# Fitting a helical minibinder to HlyD

The surface this binder covers is mostly helical, with leucines, valines and aromatic rings across its middle and acidic side chains toward its edges. It belongs to the secretion protein HlyD from Streptomyces tendae, and the sequence here may be just one domain of that protein.

Target sequence: MSTLGGVDLPGLQRLTLAVGLASARGSDEDVAELVQGLDGDTATALLAALSKSWVNALELFLAAEGHPDPKTAVVDLLQAEAFDVATE

The 75-residue starting binder: MKKEEIKKLLSIIESLIEESRKFMDKIEERYYKNKSKDNEKKEKAFNIFVFITDIFISILIILAKYLTKQLKEME

All the structures and binding effects described here are computed, not measured. Each variant is built on the best design so far, called the reference, and compared with it. Swaps are always in the binder.

## Around the target's Leu47 and Trp54

The binder's Leu16 only grazes the target's Leu47. How does aspartate in place of Leu16 change affinity? It probably lowers it sharply, and no reliable bound arrangement emerges. So slight a contact hardly explains this; the leucine may instead support the binder's own fold, where a charge would be costly.

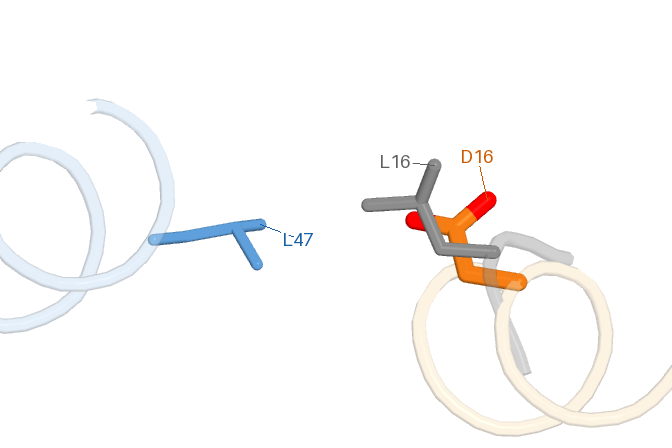
Aspartate (orange) in place of Leu16 (gray), with the target's Leu47 (blue). Throughout, dashed lines are the polar contacts of just the one model drawn; some don't hold up in repeat predictions, and the text doesn't count them.

Binder Leu9 brushes target Ala43, Thr44 and Leu47, Ala45 meets target Phe61, and Tyr66 rests on target Val35 and Gln36 while hydrogen-bonding to Gly37's backbone. Is binding weaker with phenylalanine in place of Leu9, glycine in place of Ala45 and phenylalanine in place of Tyr66? Yes, it is predicted to be far weaker, with no convincing complex. Glycine may loosen the helix, but no one swap can be blamed.

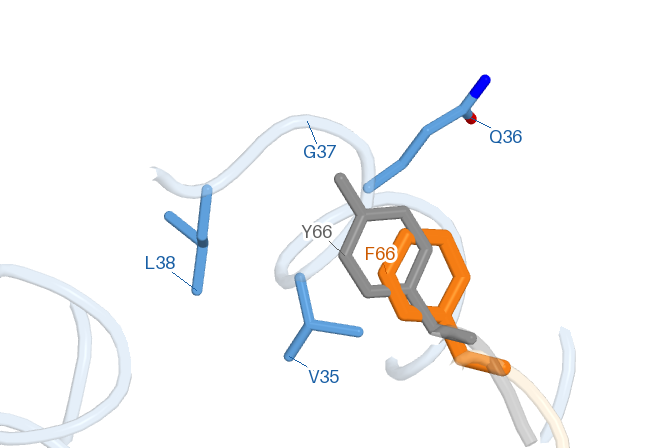
Phenylalanine in place of Tyr66, with target Val35, Gln36 and Gly37.

The binder's Phe56 lies across target Leu50, Ser51 and Trp54. Does glutamine in place of Phe56 compromise binding? Yes, predicted binding suffers. Glutamine keeps only the Trp54 contact, suggesting that a polar amide is a poor substitute for a broad ring on this oily patch.

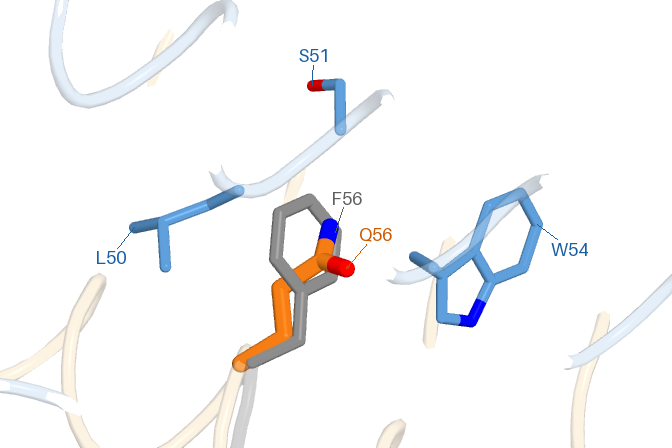
Glutamine in place of Phe56, with target Leu50, Ser51 and Trp54.

Binder Lys22 forms a salt bridge with target Glu88, Phe46 touches target Phe61, and Ile59 nestles against target Val19, Ser23 and Leu50. Is a variant with threonine in place of Lys22, tyrosine in place of Phe46 and alanine in place of Ile59 better, worse or the same? Far worse, by prediction, and its placement is uncertain. Losing a charge pair and nonpolar bulk together may be too much.

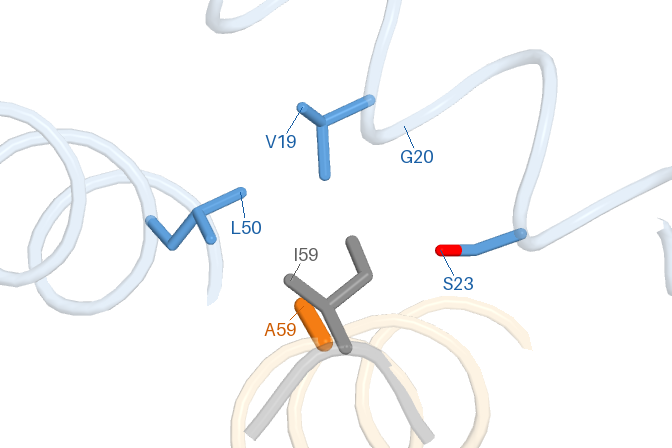
Alanine in place of Ile59, with target Val19, Ser23 and Leu50.

The binder's Phe49 sits among target Trp54, Ala57, Leu58 and Phe61. What does leucine in place of Phe49 do to affinity? Probably little, so the reference stands. Leucine loses Trp54 but keeps the rest, while binder Ser20 picks up Trp54 and binder Ile59 reaches target Val31. A smaller hydrophobic group seems sufficient here.

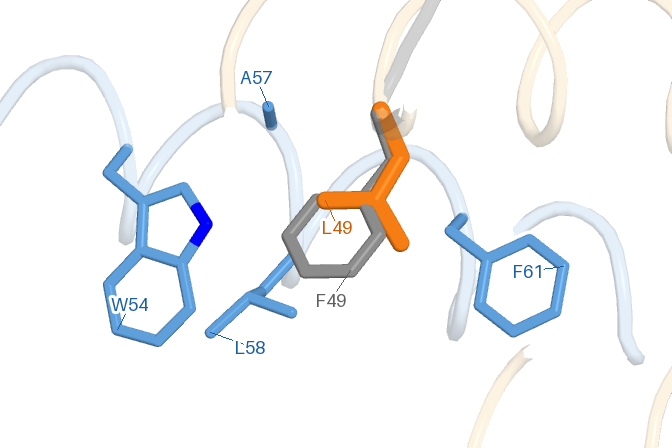
Leucine in place of Phe49, with target Trp54, Ala57, Leu58 and Phe61.

## From the target's Ser23 to its Gly37 loop

Binder Tyr66 leans on target Val35 and Gln36 and hydrogen-bonds to the Gly37 backbone. Does leucine in place of Tyr66 make a weaker binder? Yes, weaker binding is expected. Leucine touches only Val35, and binder Ile13 loses target Leu47. The shorter side chain apparently cannot reach the loop.

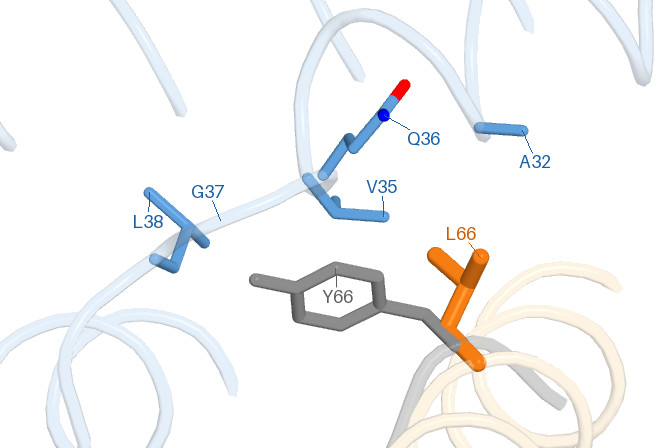
Leucine in place of Tyr66, with target Val35, Gln36 and Gly37.

The binder's Ser58 makes glancing contact with target Ser23. Does tyrosine in place of Ser58 hurt binding? Yes, severely in the prediction, which finds no dependable fit. There may be no room for a large ring where the helices approach each other.

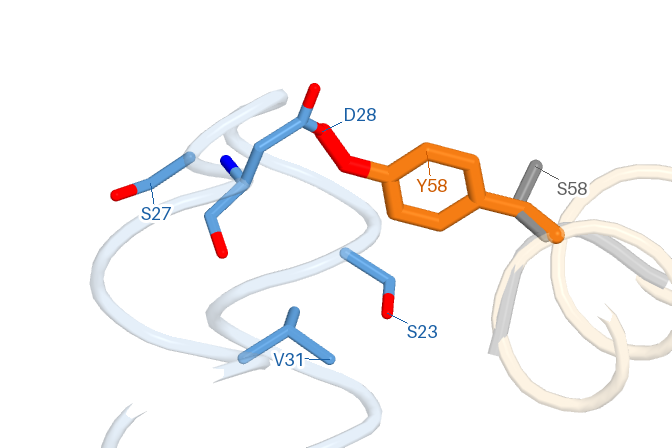
Tyrosine in place of Ser58, with target Ser23, Ser27, Asp28 and Val31.

## The pocket by the target's Leu58 and Leu77

Binder Phe23 contacts target Trp54, Leu58, Leu77, Leu78 and Glu81. Binder Thr53 touches and hydrogen-bonds to that tryptophan, and Ile59 meets target Val19, Ser23 and Leu50. Is binding better, worse or the same with tyrosine in place of Phe23, leucine in place of Thr53 and serine in place of Ile59? It is computed to be far worse, with no trustworthy complex. Crowding, a lost hydrogen bond and reduced nonpolar contact could all contribute.

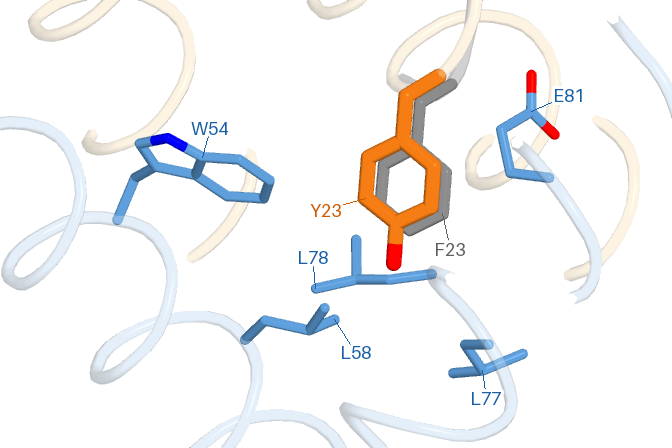
Tyrosine in place of Phe23, with target Trp54, Leu58, Leu77 and Leu78.

The ring of binder Phe23 spans target Trp54, Leu58, Leu77, Leu78 and Glu81. How does valine in place of Phe23 affect affinity? It probably raises it greatly, and this variant becomes the reference. Valine retains Trp54, Leu58 and Leu77, while binder Ser20, Lys22 and Ile27 gain contacts with target Trp54, Glu81 and Leu58, respectively. The ring may have been propping the surfaces apart, so that a compact side chain lets its neighbors settle in.

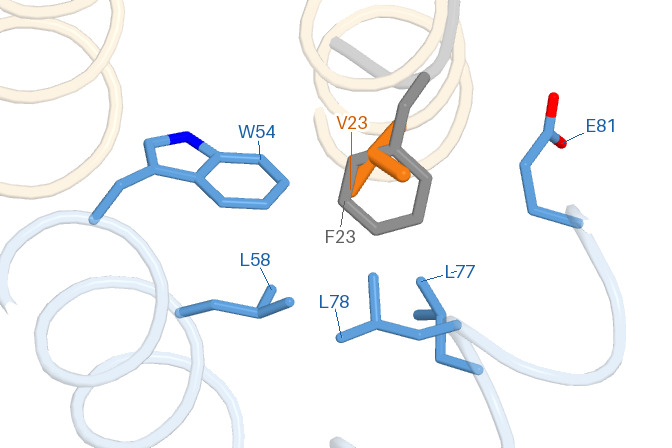
Valine in place of Phe23, with target Trp54, Leu58, Leu77 and Leu78.

## The rim at the target's Glu65 and the opposite flank

Binder Lys42 now rests against target Glu65. Is the binder weaker with glutamine in place of Lys42? Not weaker, just about equivalent in the prediction, so lysine stays. Glutamine touches target Ala64 as well as Glu65, and the positive charge appears dispensable.

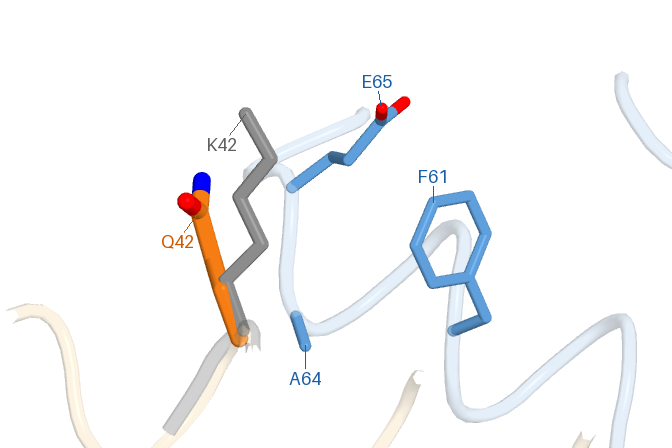
Glutamine in place of Lys42, with target Phe61, Ala64 and Glu65.

Binder Leu9 skims target Gly40, Ala43, Thr44 and Leu47, Lys42 meets target Glu65, and Tyr66 holds target Val35 through Gly37. Do asparagine in place of Leu9, methionine in place of Lys42 and glutamate in place of Tyr66 compromise binding? No, modelled binding roughly matches the reference, which stays. Asparagine hydrogen-bonds to Thr44 and touches Leu47, methionine adds target Phe61, and glutamate preserves tyrosine's contacts. Binder Glu5 comes near target Asp41, where repulsion may offset any gain.

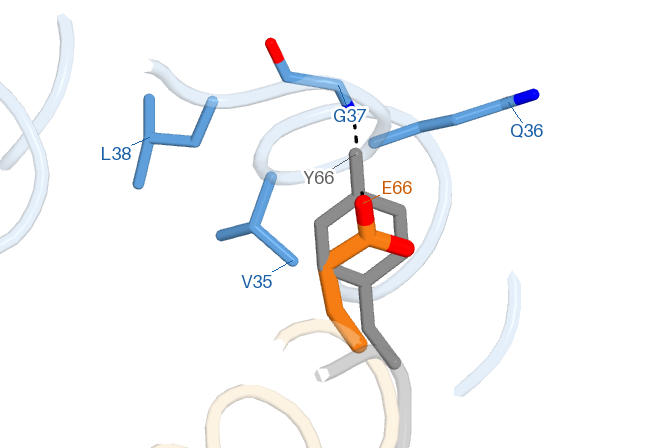
Glutamate in place of Tyr66, with target Val35, Gln36 and Gly37.

Binder Ile13 touches target Leu47, Ile52 lies on target Trp54 and Ala57, and Leu63 bridges target Val35 and Leu47. How does a variant with phenylalanine in place of Ile13, methionine in place of Ile52 and arginine in place of Leu63 compare? It is predicted to be worse. Phenylalanine keeps Leu47, methionine adds target Ser53, and arginine hydrogen-bonds to the target backbone at Val35, Gln36 and Leu38. But arginine leaves Leu47, and binder Met1 and Ser20 lose contacts. The new bonds may not repay the cost of partly burying a charge.

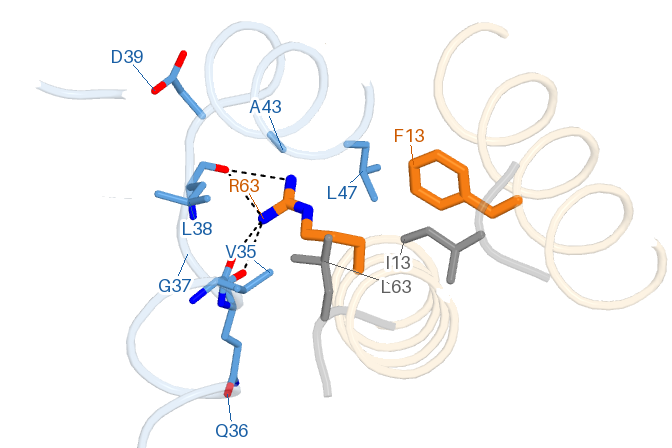
Arginine in place of Leu63 and phenylalanine in place of Ile13, with target Val35, Leu38 and Leu47.

## The target's Trp54 and its acidic edges

Binder Ser20, Val23 and Phe56 all touch target Trp54; the valine also meets target Leu58 and Leu77, and the phenylalanine target Leu50 and Ser51. What happens to affinity with isoleucine in place of Ser20, tyrosine in place of Val23 and leucine in place of Phe56? It probably falls steeply, and no credible binding mode appears. Adding bulk on one side of the tryptophan while trimming the other may spoil the fit.

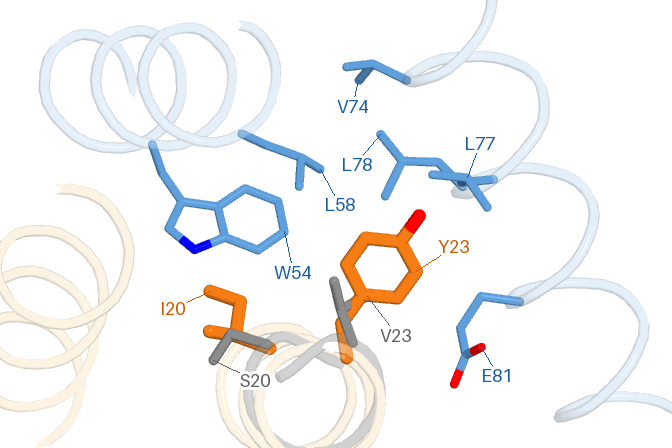
Tyrosine in place of Val23 and isoleucine in place of Ser20, with target Trp54, Leu58 and Leu77.

Binder Tyr31 touches target Phe61, Ile62 covers target Asp28, Val31 and Ala32, and Tyr66 holds target Val35 through Gly37. Do arginine in place of Tyr31, glutamine in place of Ile62 and phenylalanine in place of Tyr66 weaken binding? No, it is computed to be about equal, and the reference is kept. Arginine only brushes target Glu65, glutamine loses Ala32, and phenylalanine reaches Gln36 and Gly37 without a hydrogen bond. Binder Arg30 loses its salt bridge to Glu65, but gains such as a hydrogen bond from binder Ser58 to target Asp28 may compensate.

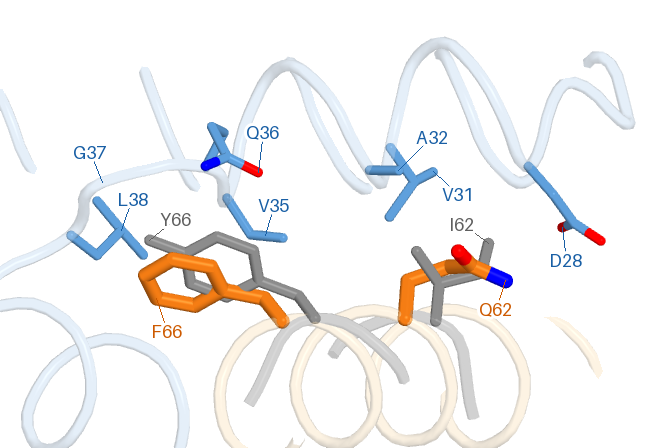
Phenylalanine in place of Tyr66 and glutamine in place of Ile62, with target Asp28, Val31, Gln36 and Gly37.

Binder Lys22 lies against target Glu81, Val23 against target Trp54, Leu58 and Leu77, and Lys41 against target Ala64. Does binding suffer with glycine in place of Lys22, tyrosine in place of Val23 and phenylalanine in place of Lys41? Yes, it is expected to weaken. Glycine makes no lasting contact, tyrosine meets target Trp54 and Leu78, and phenylalanine adds target Leu60. A floppier helix or a crowded pocket could be responsible.

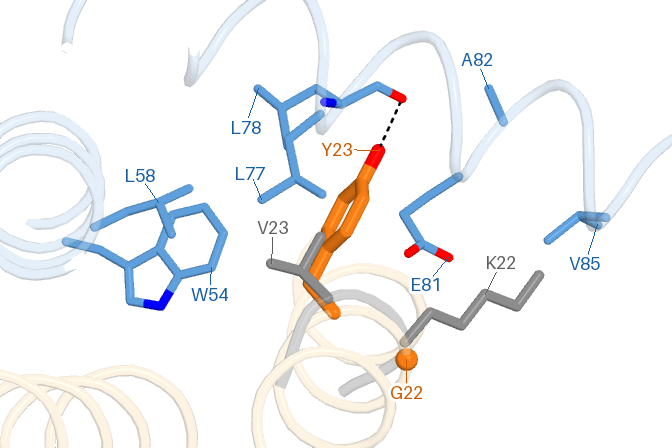
Tyrosine in place of Val23 and glycine in place of Lys22, with target Trp54, Leu78 and Glu81.

Is tyrosine in place of Val23 alone, at that site beside target Trp54, Leu58 and Leu77, better, worse or the same? Worse, the prediction says. Tyrosine adds target Leu78 and Glu81 and hydrogen-bonds to Leu78's backbone, yet it loses Leu58, and binder Lys22 leaves Glu81. As with phenylalanine, the ring seems too bulky for a snug fit.

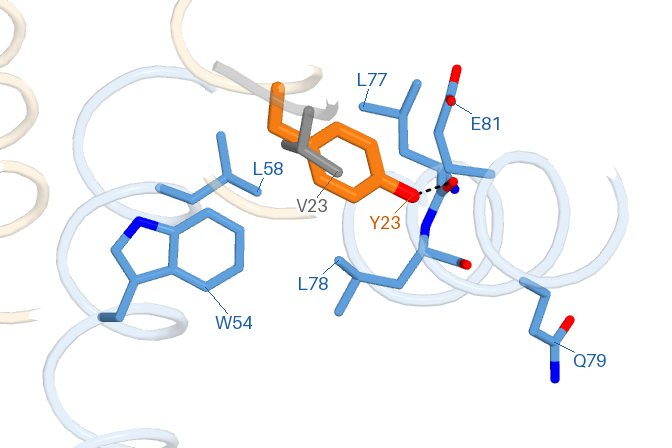
Tyrosine in place of Val23, with target Trp54, Leu58, Leu78 and Glu81.

## The flanks at the target's Phe61 and Val35

Binder Lys22 touches target Glu81, Lys42 target Glu65, and Leu63 target Val35 and Leu47. How do arginine in place of Lys22, leucine in place of Lys42 and methionine in place of Leu63 change affinity? They probably raise it, and all three pass into the reference. Arginine lies on target Val85 and forms a salt bridge with Glu88, leucine adds target Phe61 and Ala64, and methionine adds target Leu46. Broader nonpolar contact and the charge pair plausibly outweigh small losses elsewhere, though the credit cannot be divided.

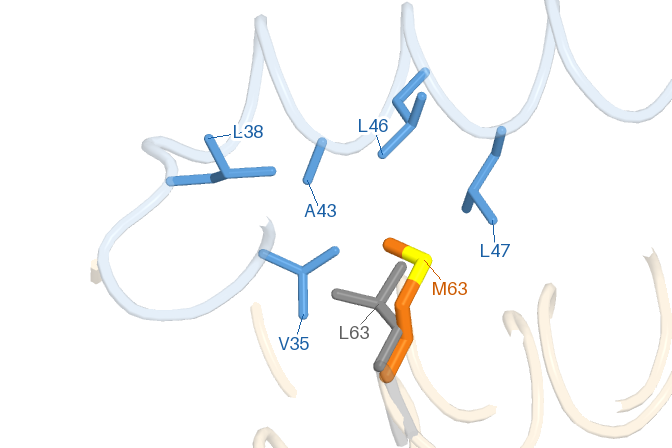
Methionine in place of Leu63, with target Val35, Leu46 and Leu47.

Binder Leu42 covers target Phe61, Ala64 and Glu65, Phe46 also meets that phenylalanine, and Ile59 contacts target Val19, Ser23, Val31 and Leu50. Is the binder weaker with valine in place of Leu42, tyrosine in place of Phe46 and threonine in place of Ile59? Yes, as modelled. Tyrosine keeps Phe61 but valine loses it, threonine loses Ser23 and Val31, and binder Ala45 and Ile48 leave target Leu60. The shorter side chains likely leave gaps.

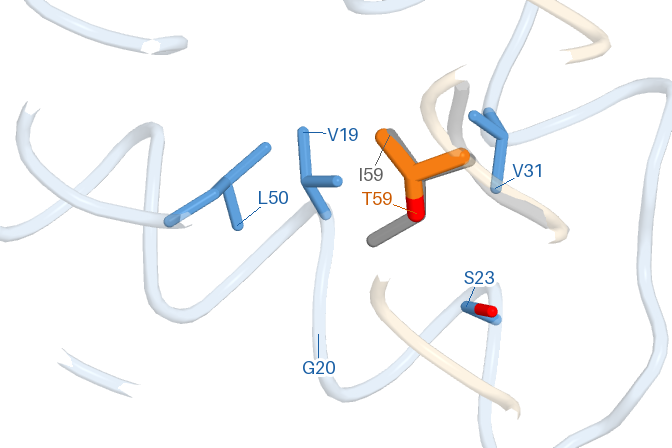
Threonine in place of Ile59, with target Val19, Ser23, Val31 and Leu50.

The binder's Ile62 sits on target Asp28, Val31 and Ala32. Does valine in place of Ile62 compromise binding? No, it is predicted to be about the same, and isoleucine stays. Valine keeps the same partners despite some contact shifts elsewhere, so the extra carbon seems to matter little.

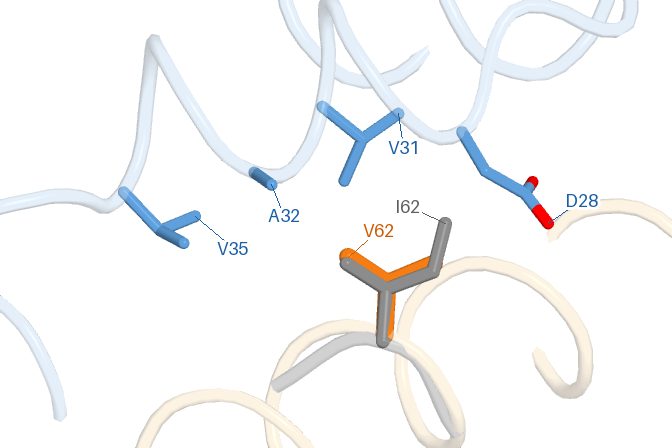
Valine in place of Ile62, with target Asp28, Val31 and Ala32.

## The whole interface

The best design overall has valine in place of Phe23, arginine in place of Lys22, leucine in place of Lys42 and methionine in place of Leu63. It is predicted to bind far better than the starting design, with a confidently modelled interface.

Final sequence: MKKEEIKKLLSIIESLIEESRRVMDKIEERYYKNKSKDNEKLEKAFNIFVFITDIFISILIIMAKYLTKQLKEME

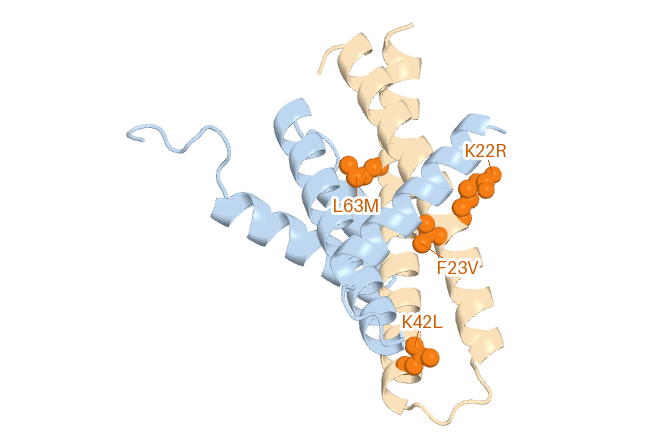
The final complex, with the target pale blue, the binder pale orange and side chains that differ from the start as orange spheres.

The predictions favor a close, mostly nonpolar fit around the target's Trp54. On the binder, that means compact valine at 23, a broad ring at 56, and either phenylalanine or leucine at 49, with Thr53 supplying a hydrogen bond. Isoleucine at 59 looks worth keeping, although its smaller replacements only appear alongside other swaps.

Toward the edges, the predictions favor binder Arg22 by target Glu88, Leu42 against target Phe61 and Met63 reaching target Leu46, taken as a set. Binder position 66 seems to need reach to the target's Gln36 and Gly37 more than a particular hydrogen bond, while positions 42 and 62 tolerate some variety.

They disfavor aromatic rings at binder position 23, aspartate at 16, glutamine at 56, tyrosine at 58 and leucine at 66. On this surface, an added hydrogen bond appears to be a poor trade for a disturbed hydrophobic fit.